Mutating a nanobody against a bacterial lysozyme

A valine on one of the target's helices sits where the starting nanobody's CDR1, CDR3 and framework meet. The target is a lysozyme from a Pseudomonadota bacterium. Every structure and binding effect here is computed by a model, and none is measured.

Target: MIDEFEAVQRLSLHEGIRLQPYRCPRGFLTIGVGRNLQTNPLSREEIKILGRRDLSSGITRQEAFFLLRGDIRRTLEKCRKEIPFFDNLDDERQYVLVDMAFNMGIGGLLKFQKMLAFIGVGNYRQAAAELLSSRYARQVRIRAERLAQTLQTGRWRL

Starting nanobody: QVQLVESGGGSVQAGGSLRLSCAASGVTYRILAAGWFRQAPGKQREFVAAIESDSDRTYYADSVKGRFTITRDNAKNTMYLQMDSLKPEDTAVYYCNAFGVSSLGTLALYWGQGTQVTVSS

In silico complex, binder last:
């Protein structure tokens, strides 16, 4: 996997950063870099490090990145568990899958069966094509283009 | 338990042909795609060809396009790689693989043990 600091920067670019609580389009209480506090509440350790349970007054940018690092680690663990070829991928292609799983959840990523099949058999060109032809790609546009290019070439570019 | 067994490798002079086979047994997952990789000494594994199970669409690396043909025989649970106009650069261990999914959505990737192809000038 790419460096965690780099992953934080890339996901912050794709997700944005909000330091005040807000409701996501699905109506869930959310903060920071896409942290859904209702489906993914603060852990006991996160509460201890933040020094509080109530985030209604907002968080700092540093606190948002702290929560994001935890979410990245958990998403990475889910990818390793559920995707049989994950540990054999290069760092950049591992990031593509982590970015997608972060955005849509591991369950959502696992529904991309054709894309995953092409990655698994090593046809990265066709895996990128499957991503770009998806409804997801139409919804997130430039994000999907960056991910597909990285999947095809093994190199991250803005 | 799924097993993939490659056969058909060997030595051939440049310009010659070989046909590789990949026989699958114990398949309990639905296969979505299958393909061939190769690895030359001191190099990383390189994609060669793939076939998509639903459509039978085929895909090739640029280095083998027009010379290699991937096919499948569903009745025999066997995939083939016809390799024509072979070059010394095609010398490698050739591996087949398959990517499957269970009815519950569990993913699996299967690999064969490899078969050696040697192309002499």
């Amino acid at each position: 996997m790419i460096d965690e600091f780099e992953a934080v920067q890339r996901l912050s670019l794709h997700e944005g950063i909000r330091l005040q609580p807000y409701r996501c389009p699905r109506g869930f209480l959310t903060i920071g870099v896409g942290r859904n506090l209702q489906t993914n509440p603060l852990s006991r350790e996160e509460i201890k490090i933040l020094g509080r349970r109530d985030l209604s007054s907002g968080i700092t940018r540093q606190e948002a990145f702290f929560l994001l690092r935890g979410d990245i680690r958990r998403t990475l663990e889910k990818c390793r568990k559920e995707i049989p070829f994950f540990d054999n991928l290069d760092d950049e292609r591992q990031y593509v899958l982590v970015d997608m799983a972060f955005n849509m959840g591991i369950g959502g990523l696992l529904k991309f069966q054709k894309m995953l099949a092409f990655i698994g058999v090593g046809n990265y060109r066709q895996a990128a094509a499957e991503l770009l032809s998806s409804r997801y790609a139409r919804q997130v546009r430039i994000r999907a283009e960056r991910l597909a290019q990285t999947l095809q070439t093994g190199r991250w570019r803005l | 338990q799924v097993q993939l067994v490659e056969s058909g490798g060997g030595s051939v002079q440049a310009g010659g042909s070989l046909r590789l086979s990949c026989a699958a047994s114990g398949v309990t997952y639905r296969i979505l795609a299958a393909g061939w990789f190769r690895q030359a000494p001191g190099k990383q594994r390189e994609f060669v060809a793939a076939i998509e199970s639903d459509s039978d669409r085929t895909y090739y690396a640029d280095s083998v396009k027009g010379r290699f043909t991937i096919t499948r025989d569903n009745a025999k649970n066997t995939m083939y790689l016809q390799m024509d106009s072979l070059k010394p650069e095609d010398t490698a261990v050739y591996y087949c693989n398959a990517f499957g999914v269970s009815s519950l959505g569990t993913l699996a990737l299967y690999w064969g043990q490899g078969t050696q192809v040697t192309v002499s000038s």

Numbering is sequential along each chain, which makes that valine V121. Each variant is built on and compared with the template, the best design so far.

Is G35S+N97R a favourable change for binding the target?

Prediction: No, strongly unfavourable, with no reliable pose. In the template, G35 in CDR1 grazes target V121, while N97 in CDR3 rests against V121 and hydrogen-bonds to the target's G120 backbone. Larger side chains may crowd this spot, though neither mutation can be blamed alone.

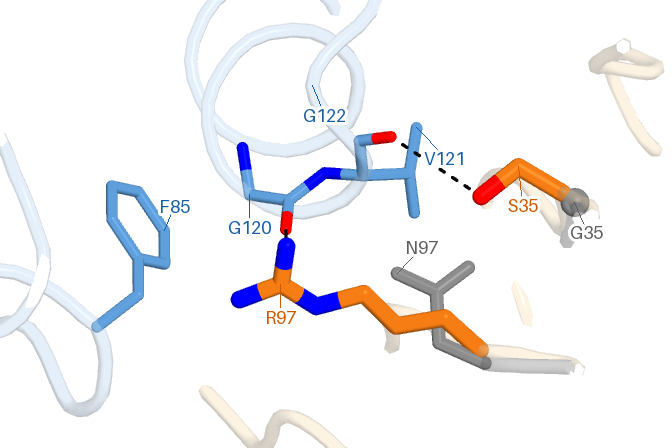
G35S+N97R near target G120 and V121, with old side chains gray, new ones orange and target residues blue. Here and below, any dashes link polar atoms that lie close in one sampled model; the discussion ignores those that don't recur across predictions.

Is binding diminished in the L109F variant?

Prediction: No, it is greatly enhanced, and this becomes the template. The CDR3 phenylalanine meets target P84, F85 and G120, just as leucine does. Elsewhere, binder A33 loses touch with V121 and binder N97 loses its hydrogen bond. A ring suits this nonpolar patch, but the contacts do not explain the gain.

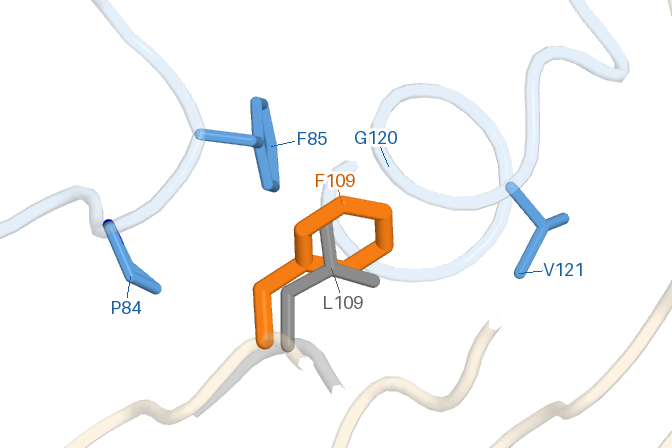
L109F beside target P84, F85 and G120.

How does Y59L affect binding?

Prediction: Severely impaired binding, with no dependable pose. Y59 in CDR2 lies against target F118 and Q126. Leucine is also hydrophobic, but may lack the reach and flat face to cover both.

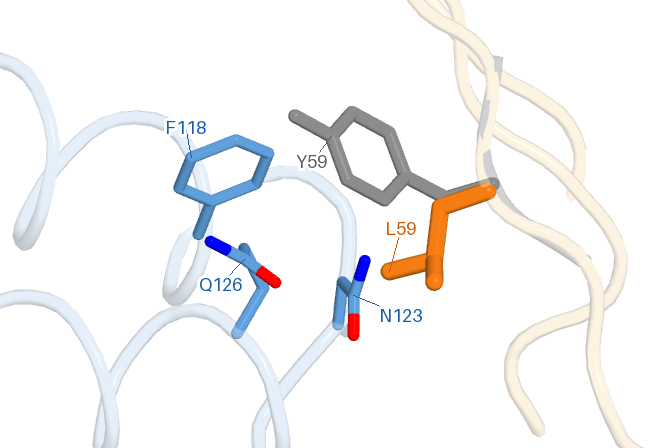
Y59L near target F118, N123 and Q126.

Would you call L107G favourable for binding?

Prediction: No, highly unfavourable, and the model cannot place the nanobody with confidence. L107 in CDR3 covers target P84 and L110. Glycine probably leaves that hydrophobic surface bare and may loosen the loop.

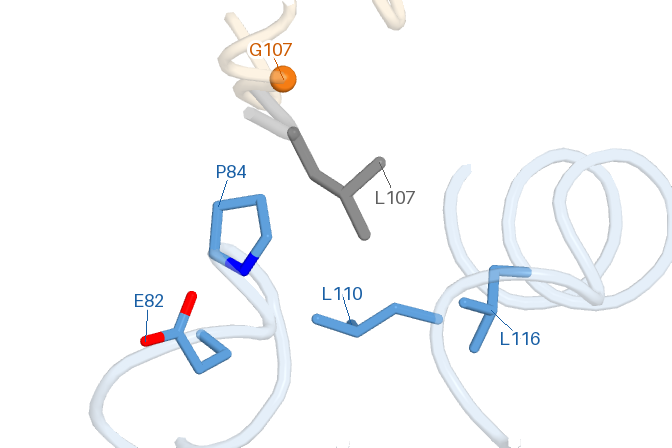
L107G near target P84, L110 and L116.

Does Y59R diminish binding?

Prediction: Yes, greatly, and the pose is uncertain. Arginine has length, but it replaces the ring lying on target F118 and Q126 with a positive charge near target R125. Together with the leucine result, this suggests that the aromatic ring matters.

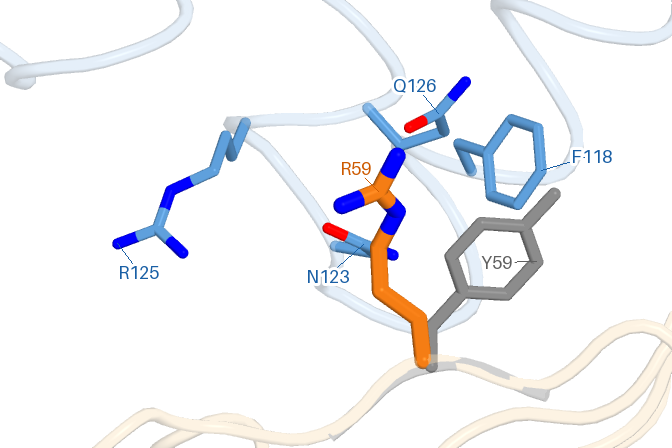
Y59R near target F118, R125 and Q126.

What is the binding outcome of E52D+L107Y?

Prediction: Improved binding, and both mutations enter the template. In CDR2, the shorter D52 keeps the salt bridge to target K114 but gives up contact with F118. Y107 retains target P84 and L110, extends to Q113 and L116, and hydrogen-bonds to the L110 backbone. Binder A33 regains V121, and binder F99 reaches P84. The wider coverage may help, but the two mutations' shares cannot be separated.

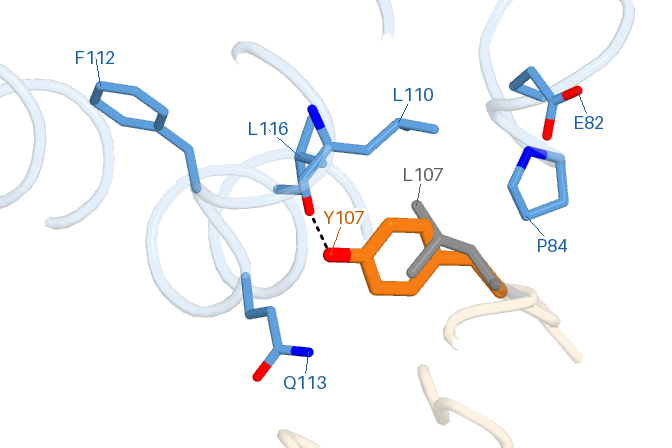
The L107Y mutation among target P84, L110, Q113 and L116.

Is L32F+A34D a favourable change?

Prediction: No, very unfavourable, leaving no convincing pose. Within CDR1, L32 leans on target Q113 and A34 only brushes V121. The ring may be too bulky, or the aspartate may be costly to bury beside a valine, and the pair does not tell us which.

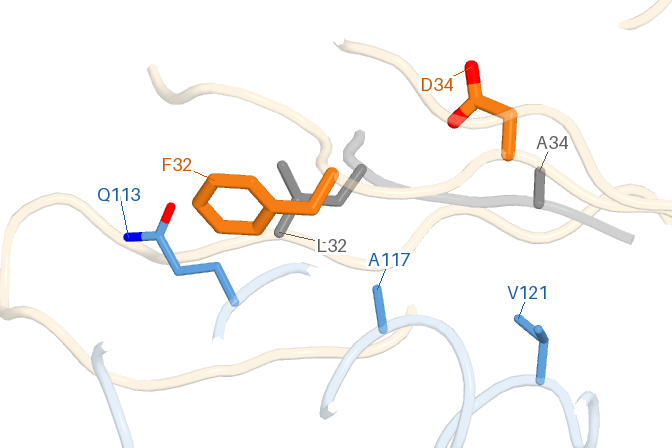
L32F+A34D near target Q113, A117 and V121.

Is binding weakened in the A33G variant?

Prediction: Yes, sharply, and no trustworthy pose emerges. The methyl group of A33 in CDR1 nestles against target A117 and V121. Removing it probably opens a gap between these small nonpolar residues and makes the backbone more flexible.

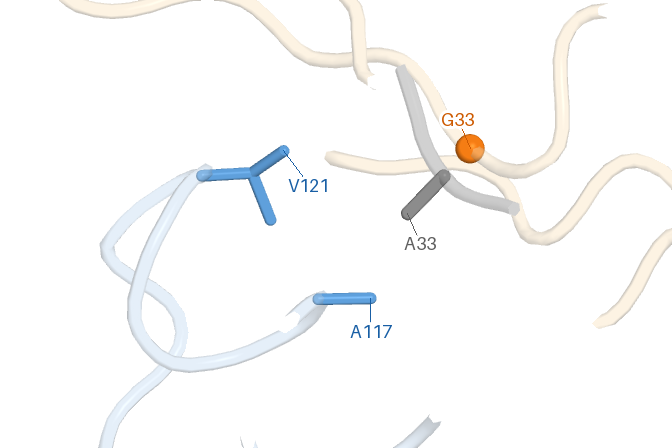
A33G beside target A117 and V121.

How would you characterise binding with Y107R?

Prediction: Heavily impaired binding. Arginine still touches target P84 and L110, but loses Q113, L116 and the backbone hydrogen bond, and binder F99 also loses L116. Binder D52, D54 and Y59 add contacts with F118, K114 and N123 respectively, without making up the loss. A flexible, charged side chain seems a poor cover for this largely hydrophobic patch.

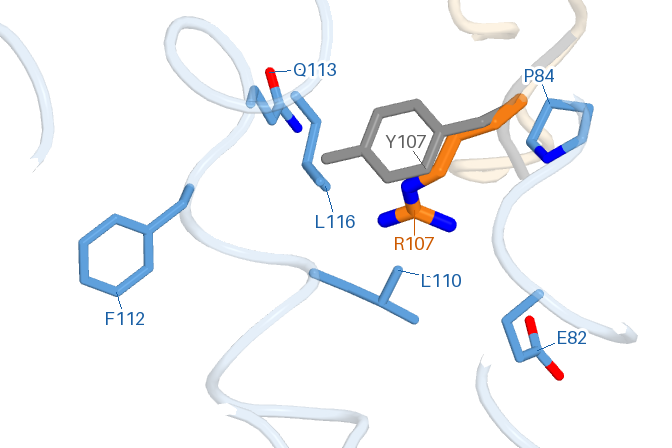
Y107R among target P84, L110, Q113 and L116.

Could you say whether F109A is favourable for binding?

Prediction: About neutral, so the template keeps F109. Alanine holds on to target P84 but leaves F85 and G120, while binder N97 recovers its hydrogen bond to the G120 backbone. That bond may compensate. A large side chain seems unnecessary here in this template, which cautions against crediting the earlier L109F gain to bulk.

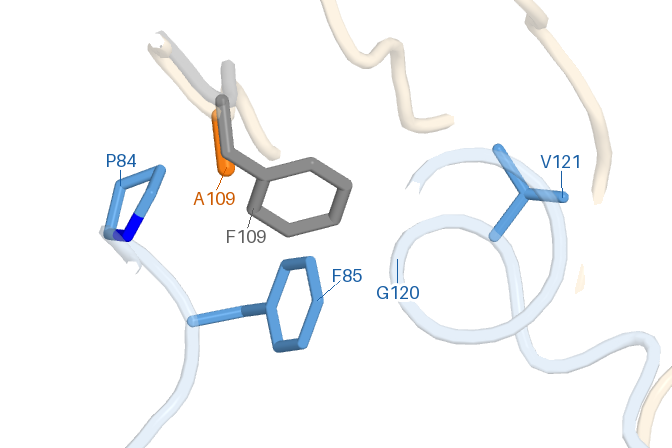
F109A near target P84, F85 and G120.

Is binding diminished by F99Y?

Prediction: Yes, drastically, with no reliable placement on the target. F99 in CDR3 sits among target P84, F85, L116 and A117, all nonpolar. The added hydroxyl may find neither room nor a hydrogen-bonding partner there.

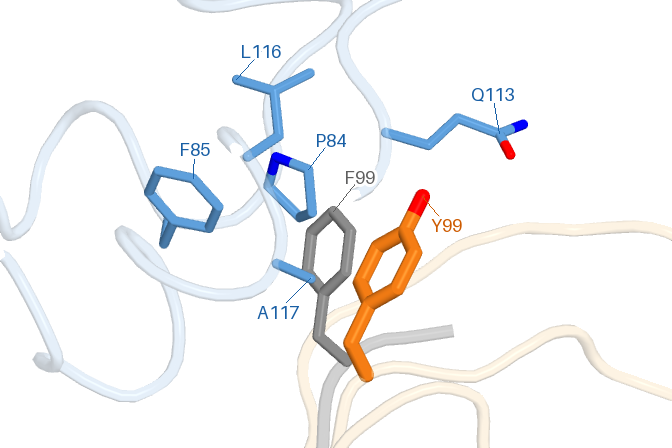
F99Y among target P84, F85, L116 and A117.

What does Y107D do to binding?

Prediction: Greatly impaired binding, and the pose is in doubt. Aspartate is too short to match tyrosine's span across target P84, L110, Q113 and L116, and it brings negative charge near target E82. Since arginine also fares badly, this patch appears to dislike either charge.

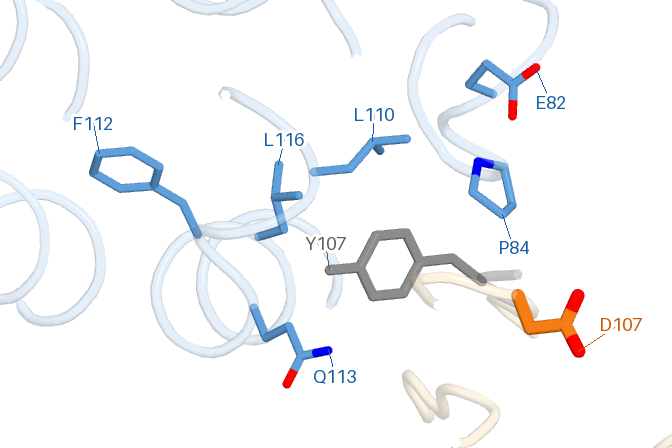
Y107D near target E82, P84, L110 and L116.

Is F109Y a favourable change for binding?

Prediction: Roughly neutral, and the template stands. Tyrosine keeps the contacts with target P84, F85 and G120 and adds a hydrogen bond to the G120 backbone, while binder A50 reaches V121. A new hydrogen bond need not bring a gain, perhaps because it replaces bonds to water.

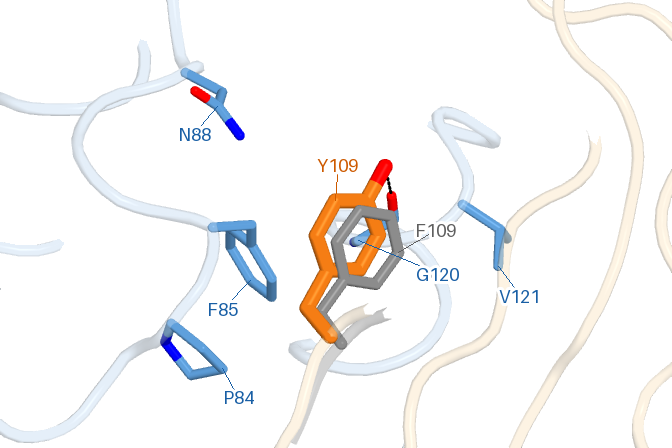
F109Y beside target P84, F85 and G120.

Does the D52V variant bind less well?

Prediction: Yes, far less well, and without a credible pose. Valine cannot form the salt bridge that D52 makes with target K114. Glutamate and aspartate both supply it, so the negative charge is probably what this position needs.

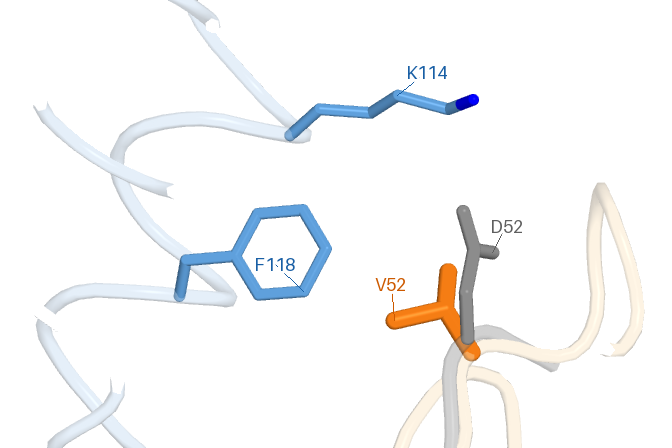
D52V near target K114 and F118.

How does binding fare with Y107F?

Prediction: Essentially unchanged binding, so Y107 stays. Phenylalanine covers the same target residues, P84, L110, Q113 and L116, without the backbone hydrogen bond, and binder D52 picks up F118. The ring, more than its hydroxyl, appears to do the work.

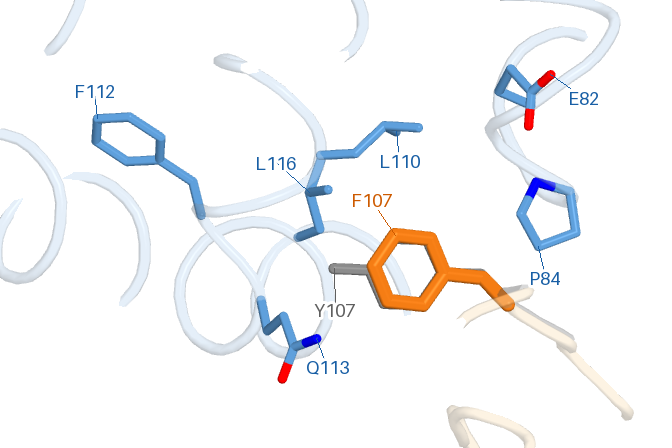
Y107F among target P84, L110, Q113 and L116.

Would F99V be favourable for binding?

Prediction: Yes, favourable, and it joins the template. Valine keeps target F85 and A117, gives up P84 and L116, and gains G120, while binder D52 adds F118. Binder Y107 still covers P84 and L116. Set beside F99Y, this suggests a tight nonpolar space where a compact side chain fits more easily.

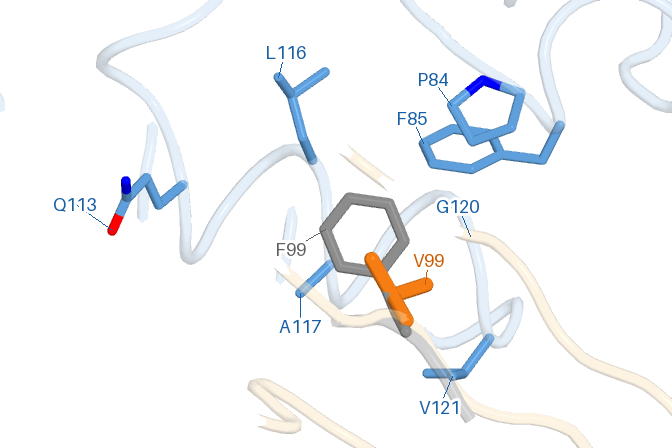
F99V among target F85, A117 and G120.

Is binding diminished in the N97Y+Y107N variant?

Prediction: Yes, severely, and the model settles on no firm pose. Tyrosine may crowd target V121, where N97 rests, while asparagine removes the ring spanning target P84, L110, Q113 and L116. That loss echoes other results at binder position 107, but neither mutation is isolated here.

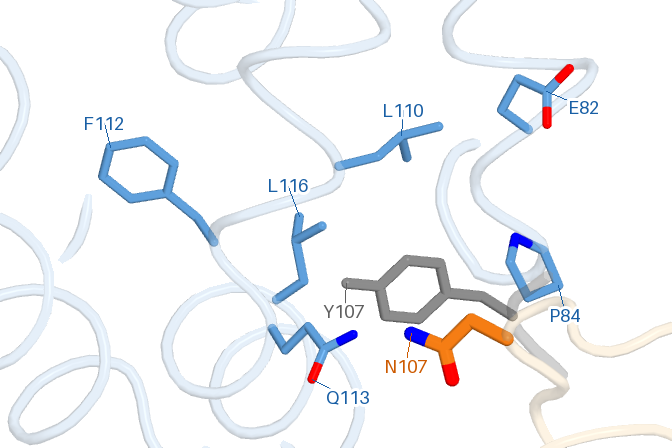
The Y107N mutation near target P84, L110, Q113 and L116.

The best design overall carries E52D+F99V+L107Y+L109F. It is predicted to bind far better than the starting nanobody, with a confidently modelled interface.

Final nanobody: QVQLVESGGGSVQAGGSLRLSCAASGVTYRILAAGWFRQAPGKQREFVAAIDSDSDRTYYADSVKGRFTITRDNAKNTMYLQMDSLKPEDTAVYYCNAVGVSSLGTYAFYWGQGTQVTVSS

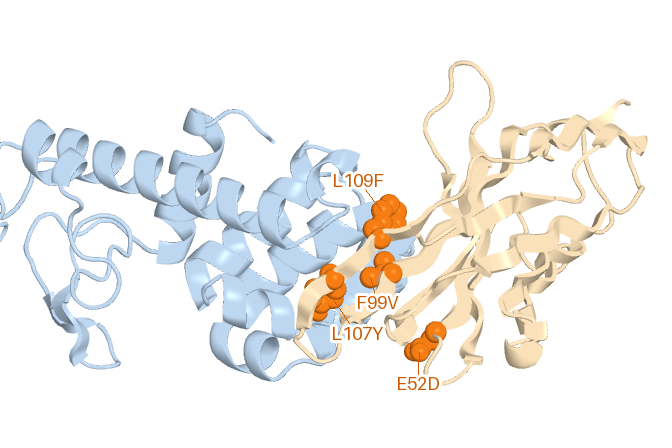
The final complex, with the target pale blue, the nanobody pale orange and side chains that differ from the start as orange spheres.

What does this target want from a binder?

The predictions favour nonpolar CDR3 side chains over the target's P84, F85, L110, L116 and A117. Binder position 107 does best with an aromatic ring, either tyrosine or phenylalanine, and position 99 with a compact valine. At 109, phenylalanine does much better than the original leucine, though alanine and tyrosine match it in a later template.

They also favour the methyl of binder A33 against target A117 and V121, an acid at binder position 52 for target K114, and the ring of binder Y59 on target F118 and Q126. In the final model, binder D54 and D62 add salt bridges to target K114 and R125, and framework F47 meets target G122 and N123, though no variant tests these.

The changes to avoid in the binder are glycine at 33 or 107, charge at 107, tyrosine at 99, leucine or arginine at 59, and loss of the acid at 52. Larger residues at 32, 34, 35 and 97 also look risky, although that evidence comes only from paired mutations.